The target is a ribosomal protein S13/S15 N-terminal domain-containing protein from flowering plants (Mesangiospermae), possibly a single domain of it: MCITVKCYLGLAPEIPEDLYHLIKKAVAIRKHLERNRKDKDSKFRLILVESRIHRLARYYKRTKKLPPVWKYESTTASTLVA

The starting binder is an antibody Fv: VH: EVKLLESGPGLVQPSQTLSLTCTVSGFSAPKYMDSWVRQPPGKGLEWIAAIINEGDALYNSALKSRLSINRDTSKSQVFLKMNSLQTEDTAIYFCTRLEVRELEFYWGPGTMVTVSS VL: DIQMTQSPPSLSASLGDKVTITCQASQDVDSFLAWYQQKPGKAPRQLIRYASSLSLGTPSRFSGSGSGRDFSFSISNVASEDIASYYCLQLDSGWTFGAGTKLEIK

Backbone model:
Amino acid sequence: MCITVKCYLGLAPEIPEDLYHLIKKAVAIRKHLERNRKDKDSKFRLILVESRIHRLARYYKRTKKLPPVWKYESTTASTLVA
Amino acid sequence: EVKLLESGPGLVQPSQTLSLTCTVSGFSAPKYMDSWVRQPPGKGLEWIAAIINEGDALYNSALKSRLSINRDTSKSQVFLKMNSLQTEDTAIYFCTRLEVRELEFYWGPGTMVTVSS
Amino acid sequence: DIQMTQSPPSLSASLGDKVTITCQASQDVDSFLAWYQQKPGKAPRQLIRYASSLSLGTPSRFSGSGSGRDFSFSISNVASEDIASYYCLQLDSGWTFGAGTKLEIK
């Protein structure tokens, strides 16, 4: 799925749709936590979402739908979904 | 080989405080989440509490006022305290660790706690 | 609190049957649902994570599906070693187990 300007220009890889939606969810949870630092449920939920992101990315690297050097980083993930 | 082992008092009296320790060995991953789960005899599983590396804790809302979960990461131990024990707290208590990157849960064999006069 | 309604509470099956257990959440839990097997006197064992992903060592005859509020767990080609209790667990907000399903073999 090519959903960023960089991807359409060939400057970033396509992100599979299910992985993109997980990343978008993680970014939303992290943004929510900036304003709600004591929301413990969301902290635990973010851990689980990011865990699934890492596993799904590893699967897509193995099946060659993502470059092997591709990495999810929580600090910069918002740039992947803008 | 990852191993979790619960230890606790076995038999306690009503109104006393339960203290449980879970000791984890053979675990090397950097991100994990620890939990306590109990099971009264002949009944289903009940989640009690969880703790993450940063020390934040989440508690079962019905039990929250009586619970405290803590850890000592240098000794790879997780602790549960439960105040004001009643006979309804009789259960097998399990600890479990989620290795976050692989999404793998590791369980201890459980320790029986009997609350009886 | 999220309630998990698991059904049926018990099942009787013949060897080789396909059985299905359901869980319904009182609110949307996305795909943050796991399925556990517990044999008598043993610790629970996770079979399925994230509603449909097999955990390490889970035979392929186990499967899960669903998202949101409605989830299913199936065992195809039921074998004698499948005699156990089965639980769903939601991991979205707090952690809540279903009441369990006891599987027996005729």

Binder residues are marked HC (heavy chain) or LC (light chain), and unmarked residues belong to the target. Numbering is sequential along each chain.

The site is helical and rich in basic residues. In the starting design, the HC covers the hydrophobic Phe44, Ile47 and Leu48, and its CDR3 reaches Ser51, Arg55 and Arg58. The LC meets Lys25, Asp41, Arg45, Leu48, Val49 and Arg52.

All structures and binding outcomes here are computed, not measured. Each variant is built on and compared with the template, the best design so far.

## Variant 1

The binder is changed by HC Ile52→Trp/LC Tyr50→Met, and predicted binding is badly impaired. In the template, HC Ile52 rests against Phe44 and Ile47, while LC Tyr50 lies against Arg52. The variant cannot be placed reliably, so its contacts are unknown. Tryptophan may be too bulky beside Phe44, and methionine offers no aromatic face to an arginine, but the two effects cannot be separated.

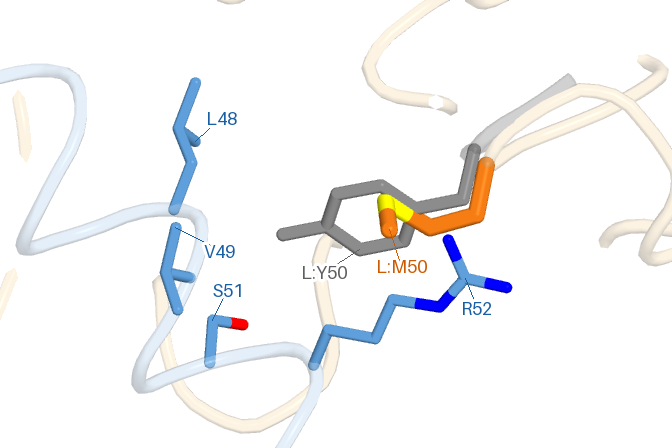
LC Tyr50→Met laid onto the template's pose, with the old side chain gray, the new one orange, and target Leu48, Val49, Ser51 and Arg52 blue. In every panel, a dashed line is a polar contact in that particular model; the description keeps to bonds found in a majority of the models.

## Variant 2

In the LC Asp30→Lys/LC Arg49→Asp variant, the modelled hold on the target is far stronger. LC Arg49, a framework residue, puts a positive charge close to Arg55, whereas the aspartate forms a salt bridge with Arg52. HC CDR3 also gains contacts with Arg52, His54 and Arg58.

LC Lys30 gives up the salt bridge to Lys25, and some contact with Asp41, Ile47 and Leu48 is lost elsewhere. Replacing repulsion with attraction at LC 49 is therefore the likelier source of the gain, though it is not tested alone. Both swaps enter the template.

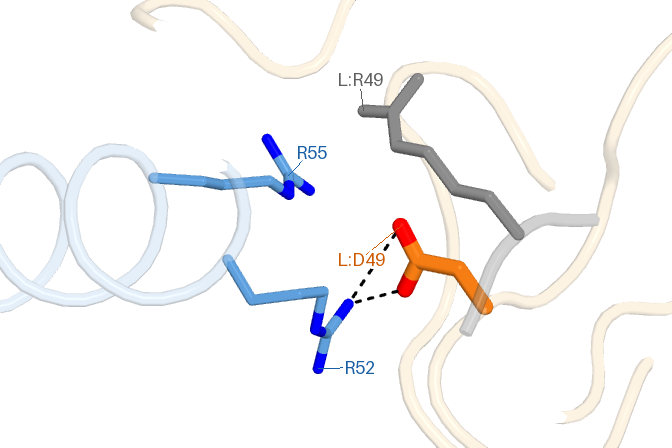
LC Arg49→Asp with target Arg52 and Arg55.

## Variant 3

HC Leu58→Arg/HC Leu103→Met/LC Ser53→Arg is a large loss for predicted binding. HC Arg58 stays on Phe44 and adds a salt bridge to Asp41, and HC Met103 covers Ser51, Arg52 and Arg55 as the leucine does. LC 53 goes from grazing Arg52 to grazing Asp18 and Leu56, while HC Val100 leaves Ile47. These contacts hardly explain so large a drop. One possibility is that the added arginines are repelled by this basic surface.

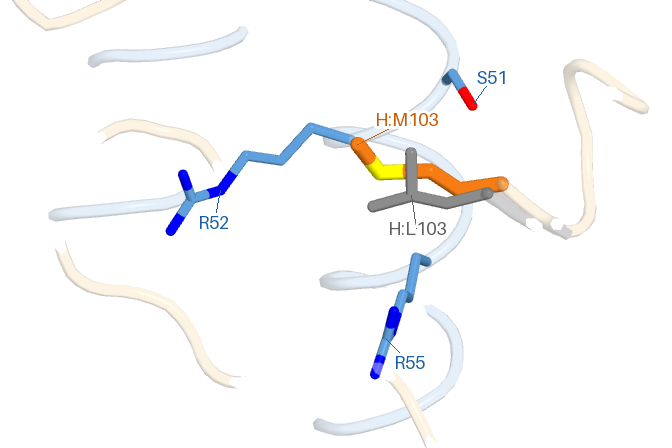
HC Leu103→Met with target Ser51, Arg52 and Arg55.

## Variant 4

Computed binding after HC Leu98→Ile/LC Ser53→Ala/LC Gly94→Trp is much weaker. In the template, all three positions make only glancing contact: HC Leu98 with Leu48 and Ser51, LC Ser53 with Arg52, and LC Gly94 with Asp41. No dependable complex emerges for the variant. Tryptophan in place of glycine could crowd or reshape LC CDR3, and a β-branched isoleucine could disturb HC CDR3.

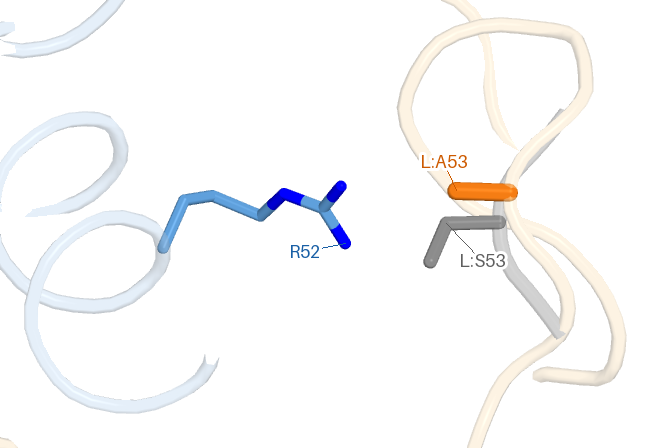
LC Ser53→Ala laid onto the template's pose, with target Arg52.

## Variant 5

LC Leu91→Phe/LC Gly94→His on the binder: predicted binding about flat against the template. The phenylalanine keeps the leucine's contact with Leu48 and extends to Arg52. The histidine hydrogen-bonds to Asp41, which the glycine only brushes. Both larger side chains fit, but their extra contacts bring no clear benefit, and neither is kept.

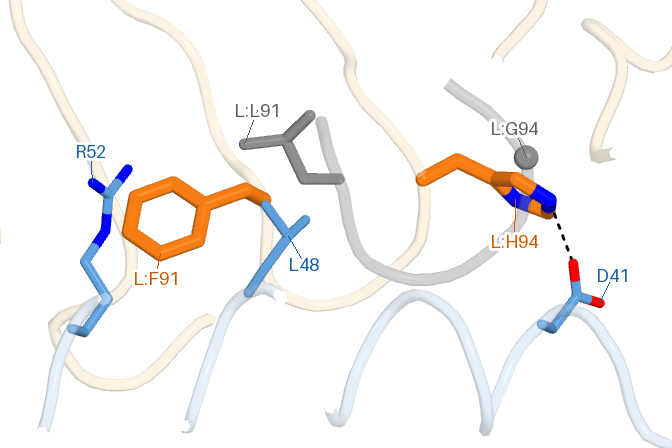
LC Leu91→Phe/LC Gly94→His with target Asp41, Leu48 and Arg52.

## Variant 6

The expectation from modelling is that HC Leu98→Trp/LC Ser53→Glu greatly weakens binding. Both positions go from marginal to firm contact, with the tryptophan against Ile47, Leu48 and Ser51 and the glutamate paired with Arg52. However, HC Glu102 loses its backbone hydrogen bond with Arg58, and HC Leu103 comes off Arg52. The new side chains may gain their contacts by displacing HC CDR3 from a better position.

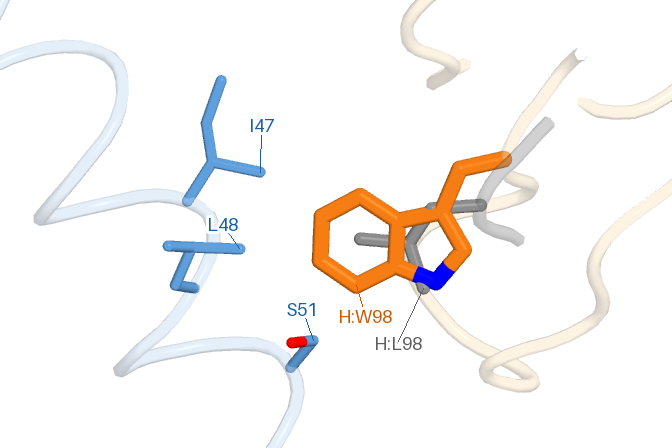
HC Leu98→Trp with target Ile47, Leu48 and Ser51.

## Variant 7

The binder takes HC Ile51→Leu/LC Asp49→Thr, and a severe predicted impairment follows. In the template, HC Ile51 only skims Phe44, while LC Asp49 holds a salt bridge to Arg52. The variant's placement is too uncertain to read, but a neutral threonine cannot supply that charge pairing. This is a plausible cause, although the HC swap may also unsettle its loop.

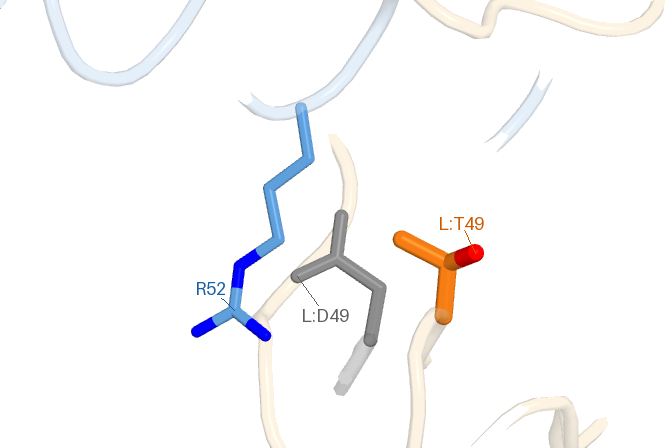
LC Asp49→Thr with target Arg52.

## Variant 8

With HC Val100→Tyr/LC Tyr50→Val, the binder's computed hold is weaker. HC Tyr100 retains the contact with Ile47 and the backbone hydrogen bond with Ser51, but lacks the valine's close fit against that serine. LC Tyr50 lies against Leu22 and Arg52, whereas LC Val50 loses the first and scarcely reaches the second. Together with variant 1, this suggests that the ring at LC 50 is useful, though neither variant isolates it.

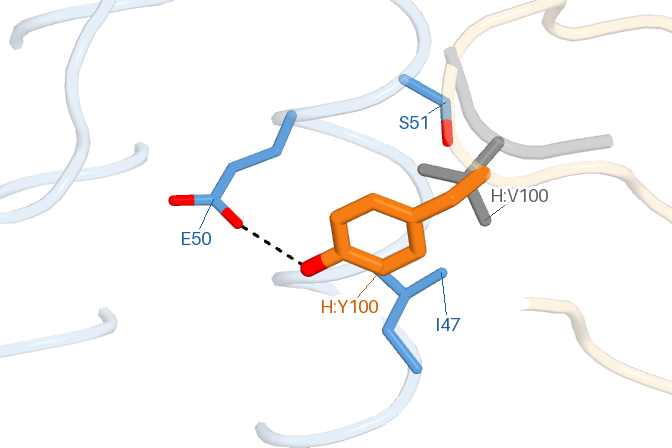
HC Val100→Tyr with target Ile47, Glu50 and Ser51.

## Variant 9

HC Ile52→Ser/HC Arg101→Glu is a gain for predicted binding. The small serine keeps contact with Phe44 and gives up Ile47, which HC Met33 picks up as HC Val100 also leaves it. HC Glu101 stays against His54 and adds a backbone hydrogen bond with Arg58. Elsewhere, HC Asp56 pairs with Lys40 and LC Phe32 meets Lys25.

As in variant 2, an arginine facing basic residues becomes an acid. Better charge matching is a reasonable inference, but the serine may contribute too. Both swaps are carried forward.

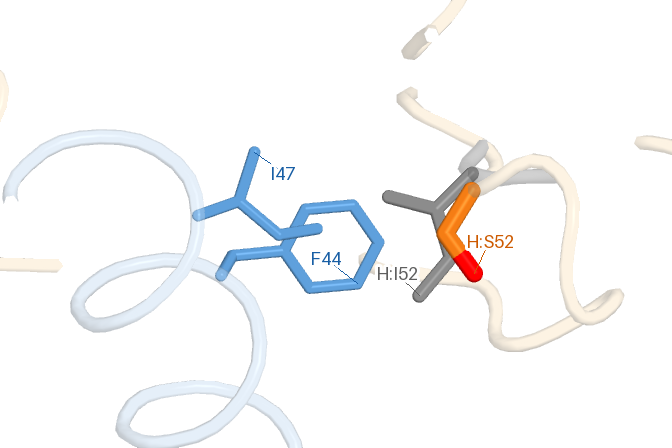
HC Ile52→Ser with target Phe44 and Ile47.

## Variant 10

Modelled binding after LC Asp49→Arg/LC Asp92→Glu is far weaker. The template's aspartates pair with Arg52 and Arg45 respectively, and the variant yields no trustworthy bound structure. Glutamate preserves the charge at LC 92, while arginine at LC 49 returns a positive charge to the neighborhood of Arg52 and Arg55. The reversal is the likelier cause, although the starting design does dock with that arginine.

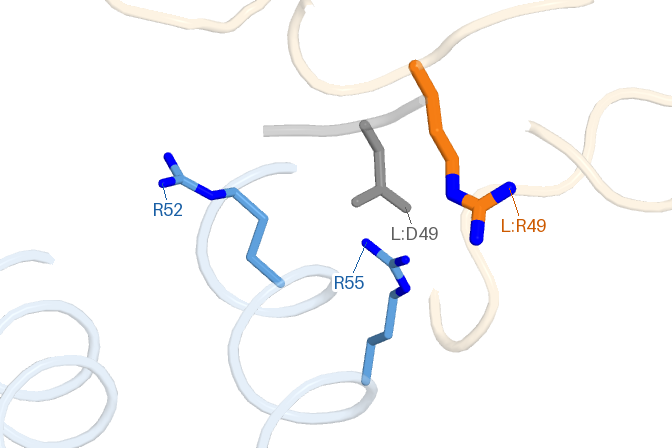
LC Asp49→Arg with target Arg52 and Arg55.

## Variant 11

HC Glu102→Val/HC Leu103→Val on the binder: predicted binding sharply down from the template. HC Val102 loses the glutamate's salt bridge and backbone hydrogen bond with Arg58. HC Leu103 spans Ser51, Arg52 and Arg55, but the shorter valine reaches only Arg55. HC Lys31 gains a salt bridge to Glu50 while coming close to the like-charged Arg30. This stretch of HC CDR3 appears to need charge and reach, and valine supplies neither.

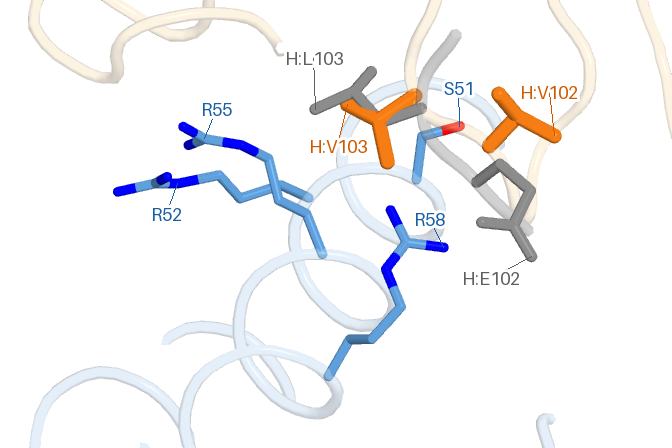
HC Glu102→Val/HC Leu103→Val with target Ser51, Arg52, Arg55 and Arg58.

## Variant 12

HC Ala50→Phe/HC Ala57→Met/LC Asp92→Arg is expected to weaken binding severely. In the template, HC Ala50 sits against Phe44, HC Ala57 is at the fringe near Lys40 and Phe44, and LC Asp92 pairs with Arg45. The variant has no credible docked arrangement. An arginine facing Arg45 would probably be repelled, and phenylalanine at HC 50 may take up room that Phe44 needs.

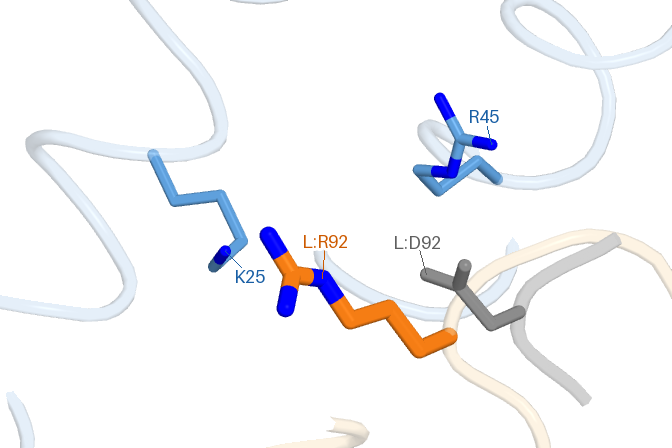
LC Asp92→Arg laid onto the template's pose, with target Lys25 and Arg45.

## Variant 13

The binder is changed by HC Ala57→Thr/HC Glu102→Asp/LC Ser53→Thr, with essentially no net effect on predicted binding. HC Thr57 remains peripheral, and HC Asp102 preserves both the salt bridge and the backbone hydrogen bond with Arg58. LC 53 trades a faint contact with Arg55 for a hydrogen bond to Arg52. Either acid seems to serve at HC 102. The template stays as it is.

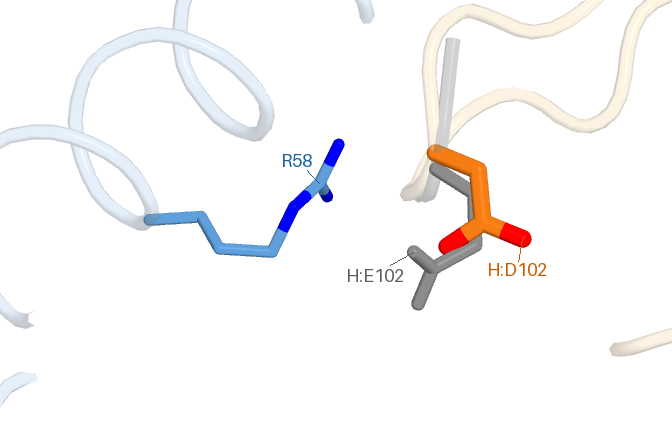
HC Glu102→Asp with target Arg58.

## Variant 14

In the HC Ala57→Thr/LC Lys30→Asp/LC Asp92→Glu variant, the modelled hold is stronger. LC Asp30 restores the original salt bridge to Lys25, which the lysine only grazes. LC Glu92 keeps the salt bridge and backbone hydrogen bond with Arg45, and its longer side chain also lies against that residue. HC Thr57 is as marginal as the alanine.

Elsewhere, LC Gly94 regains a backbone hydrogen bond with Asp41, LC Ser53 replaces LC Tyr50 against Arg52, and HC Asp56 loses its pairing with Lys40. The LC acids plausibly drive the gain, though their shares are unknown. All three swaps enter the template.

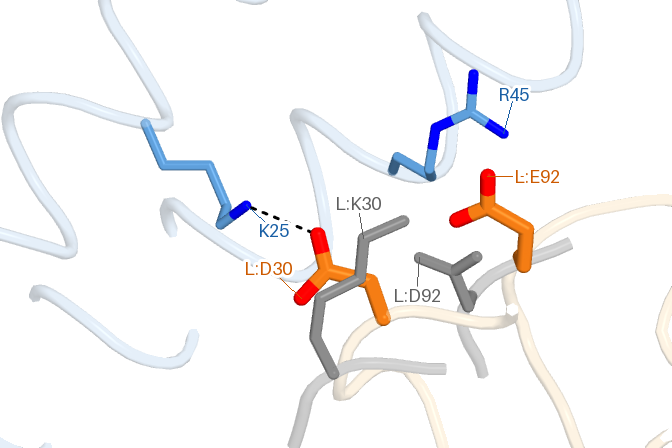
LC Lys30→Asp/LC Asp92→Glu with target Lys25 and Arg45.

## Variant 15

HC Ala50→Leu/HC Leu98→Val is a large loss for computed binding. HC Leu50 meets Phe44 as the alanine does, while HC Val98 loses the leucine's light contact with Ile47, Leu48 and Ser51. HC Val100 no longer fits closely against Ser51, and HC Glu101 loses its hydrogen bond with Arg58. New contacts with Ile47 and a salt bridge from LC Asp49 to Arg55 do not compensate. Either crowding at Phe44 or altered support for HC CDR3 could shift the loop.

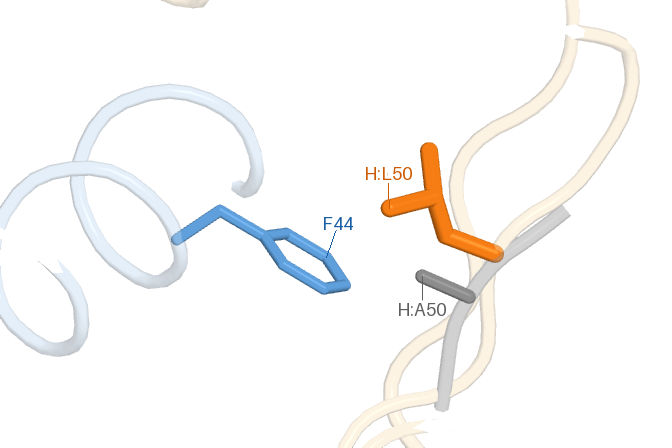
HC Ala50→Leu with target Phe44.

## Final design

The best design is variant 14: VH: EVKLLESGPGLVQPSQTLSLTCTVSGFSAPKYMDSWVRQPPGKGLEWIAAISNEGDTLYNSALKSRLSINRDTSKSQVFLKMNSLQTEDTAIYFCTRLEVEELEFYWGPGTMVTVSS VL: DIQMTQSPPSLSASLGDKVTITCQASQDVDSFLAWYQQKPGKAPRQLIDYASSLSLGTPSRFSGSGSGRDFSFSISNVASEDIASYYCLQLESGWTFGAGTKLEIK

It differs from the start by HC Ile52→Ser/HC Ala57→Thr/HC Arg101→Glu/LC Arg49→Asp/LC Asp92→Glu, with LC 30 back at its original aspartate. Its predicted binding is far stronger than the starting design's, and its interface is modelled with confidence.

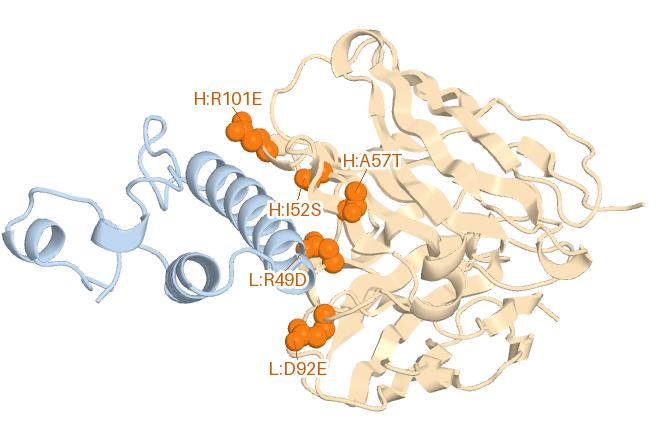
The final complex, with the target pale blue, the binder pale orange, and side chains that differ from the start as orange spheres.

## What the target wants

Every variant combines swaps, so preferences at single positions are inferences. The predictions chiefly favor acids facing the target's basic residues: LC Asp49 at Arg52, LC Asp30 at Lys25, LC Glu92 at Arg45, HC Glu101 near His54 and Arg58, and either acid at HC 102 for Arg58. HC Asp56, which is never varied, pairs with Lys43.

For packing, they favor small residues at HC 50 and HC 52, joining HC Met33, HC Leu58 and LC Trp95 around Phe44. They also favor valine at HC 100 against Ser51, leucines at HC 98 and HC 103, tyrosine at LC 50, and leucine or phenylalanine at LC 91 over Leu48.

The predictions disfavor added arginines, bulky residues at HC 50 or HC 52, replacement of HC Leu98, and loss of the acids at LC 49 or HC 102. Even new contacts accompany weaker predicted binding when HC CDR3 loses part of its grip between Ser51 and Arg58.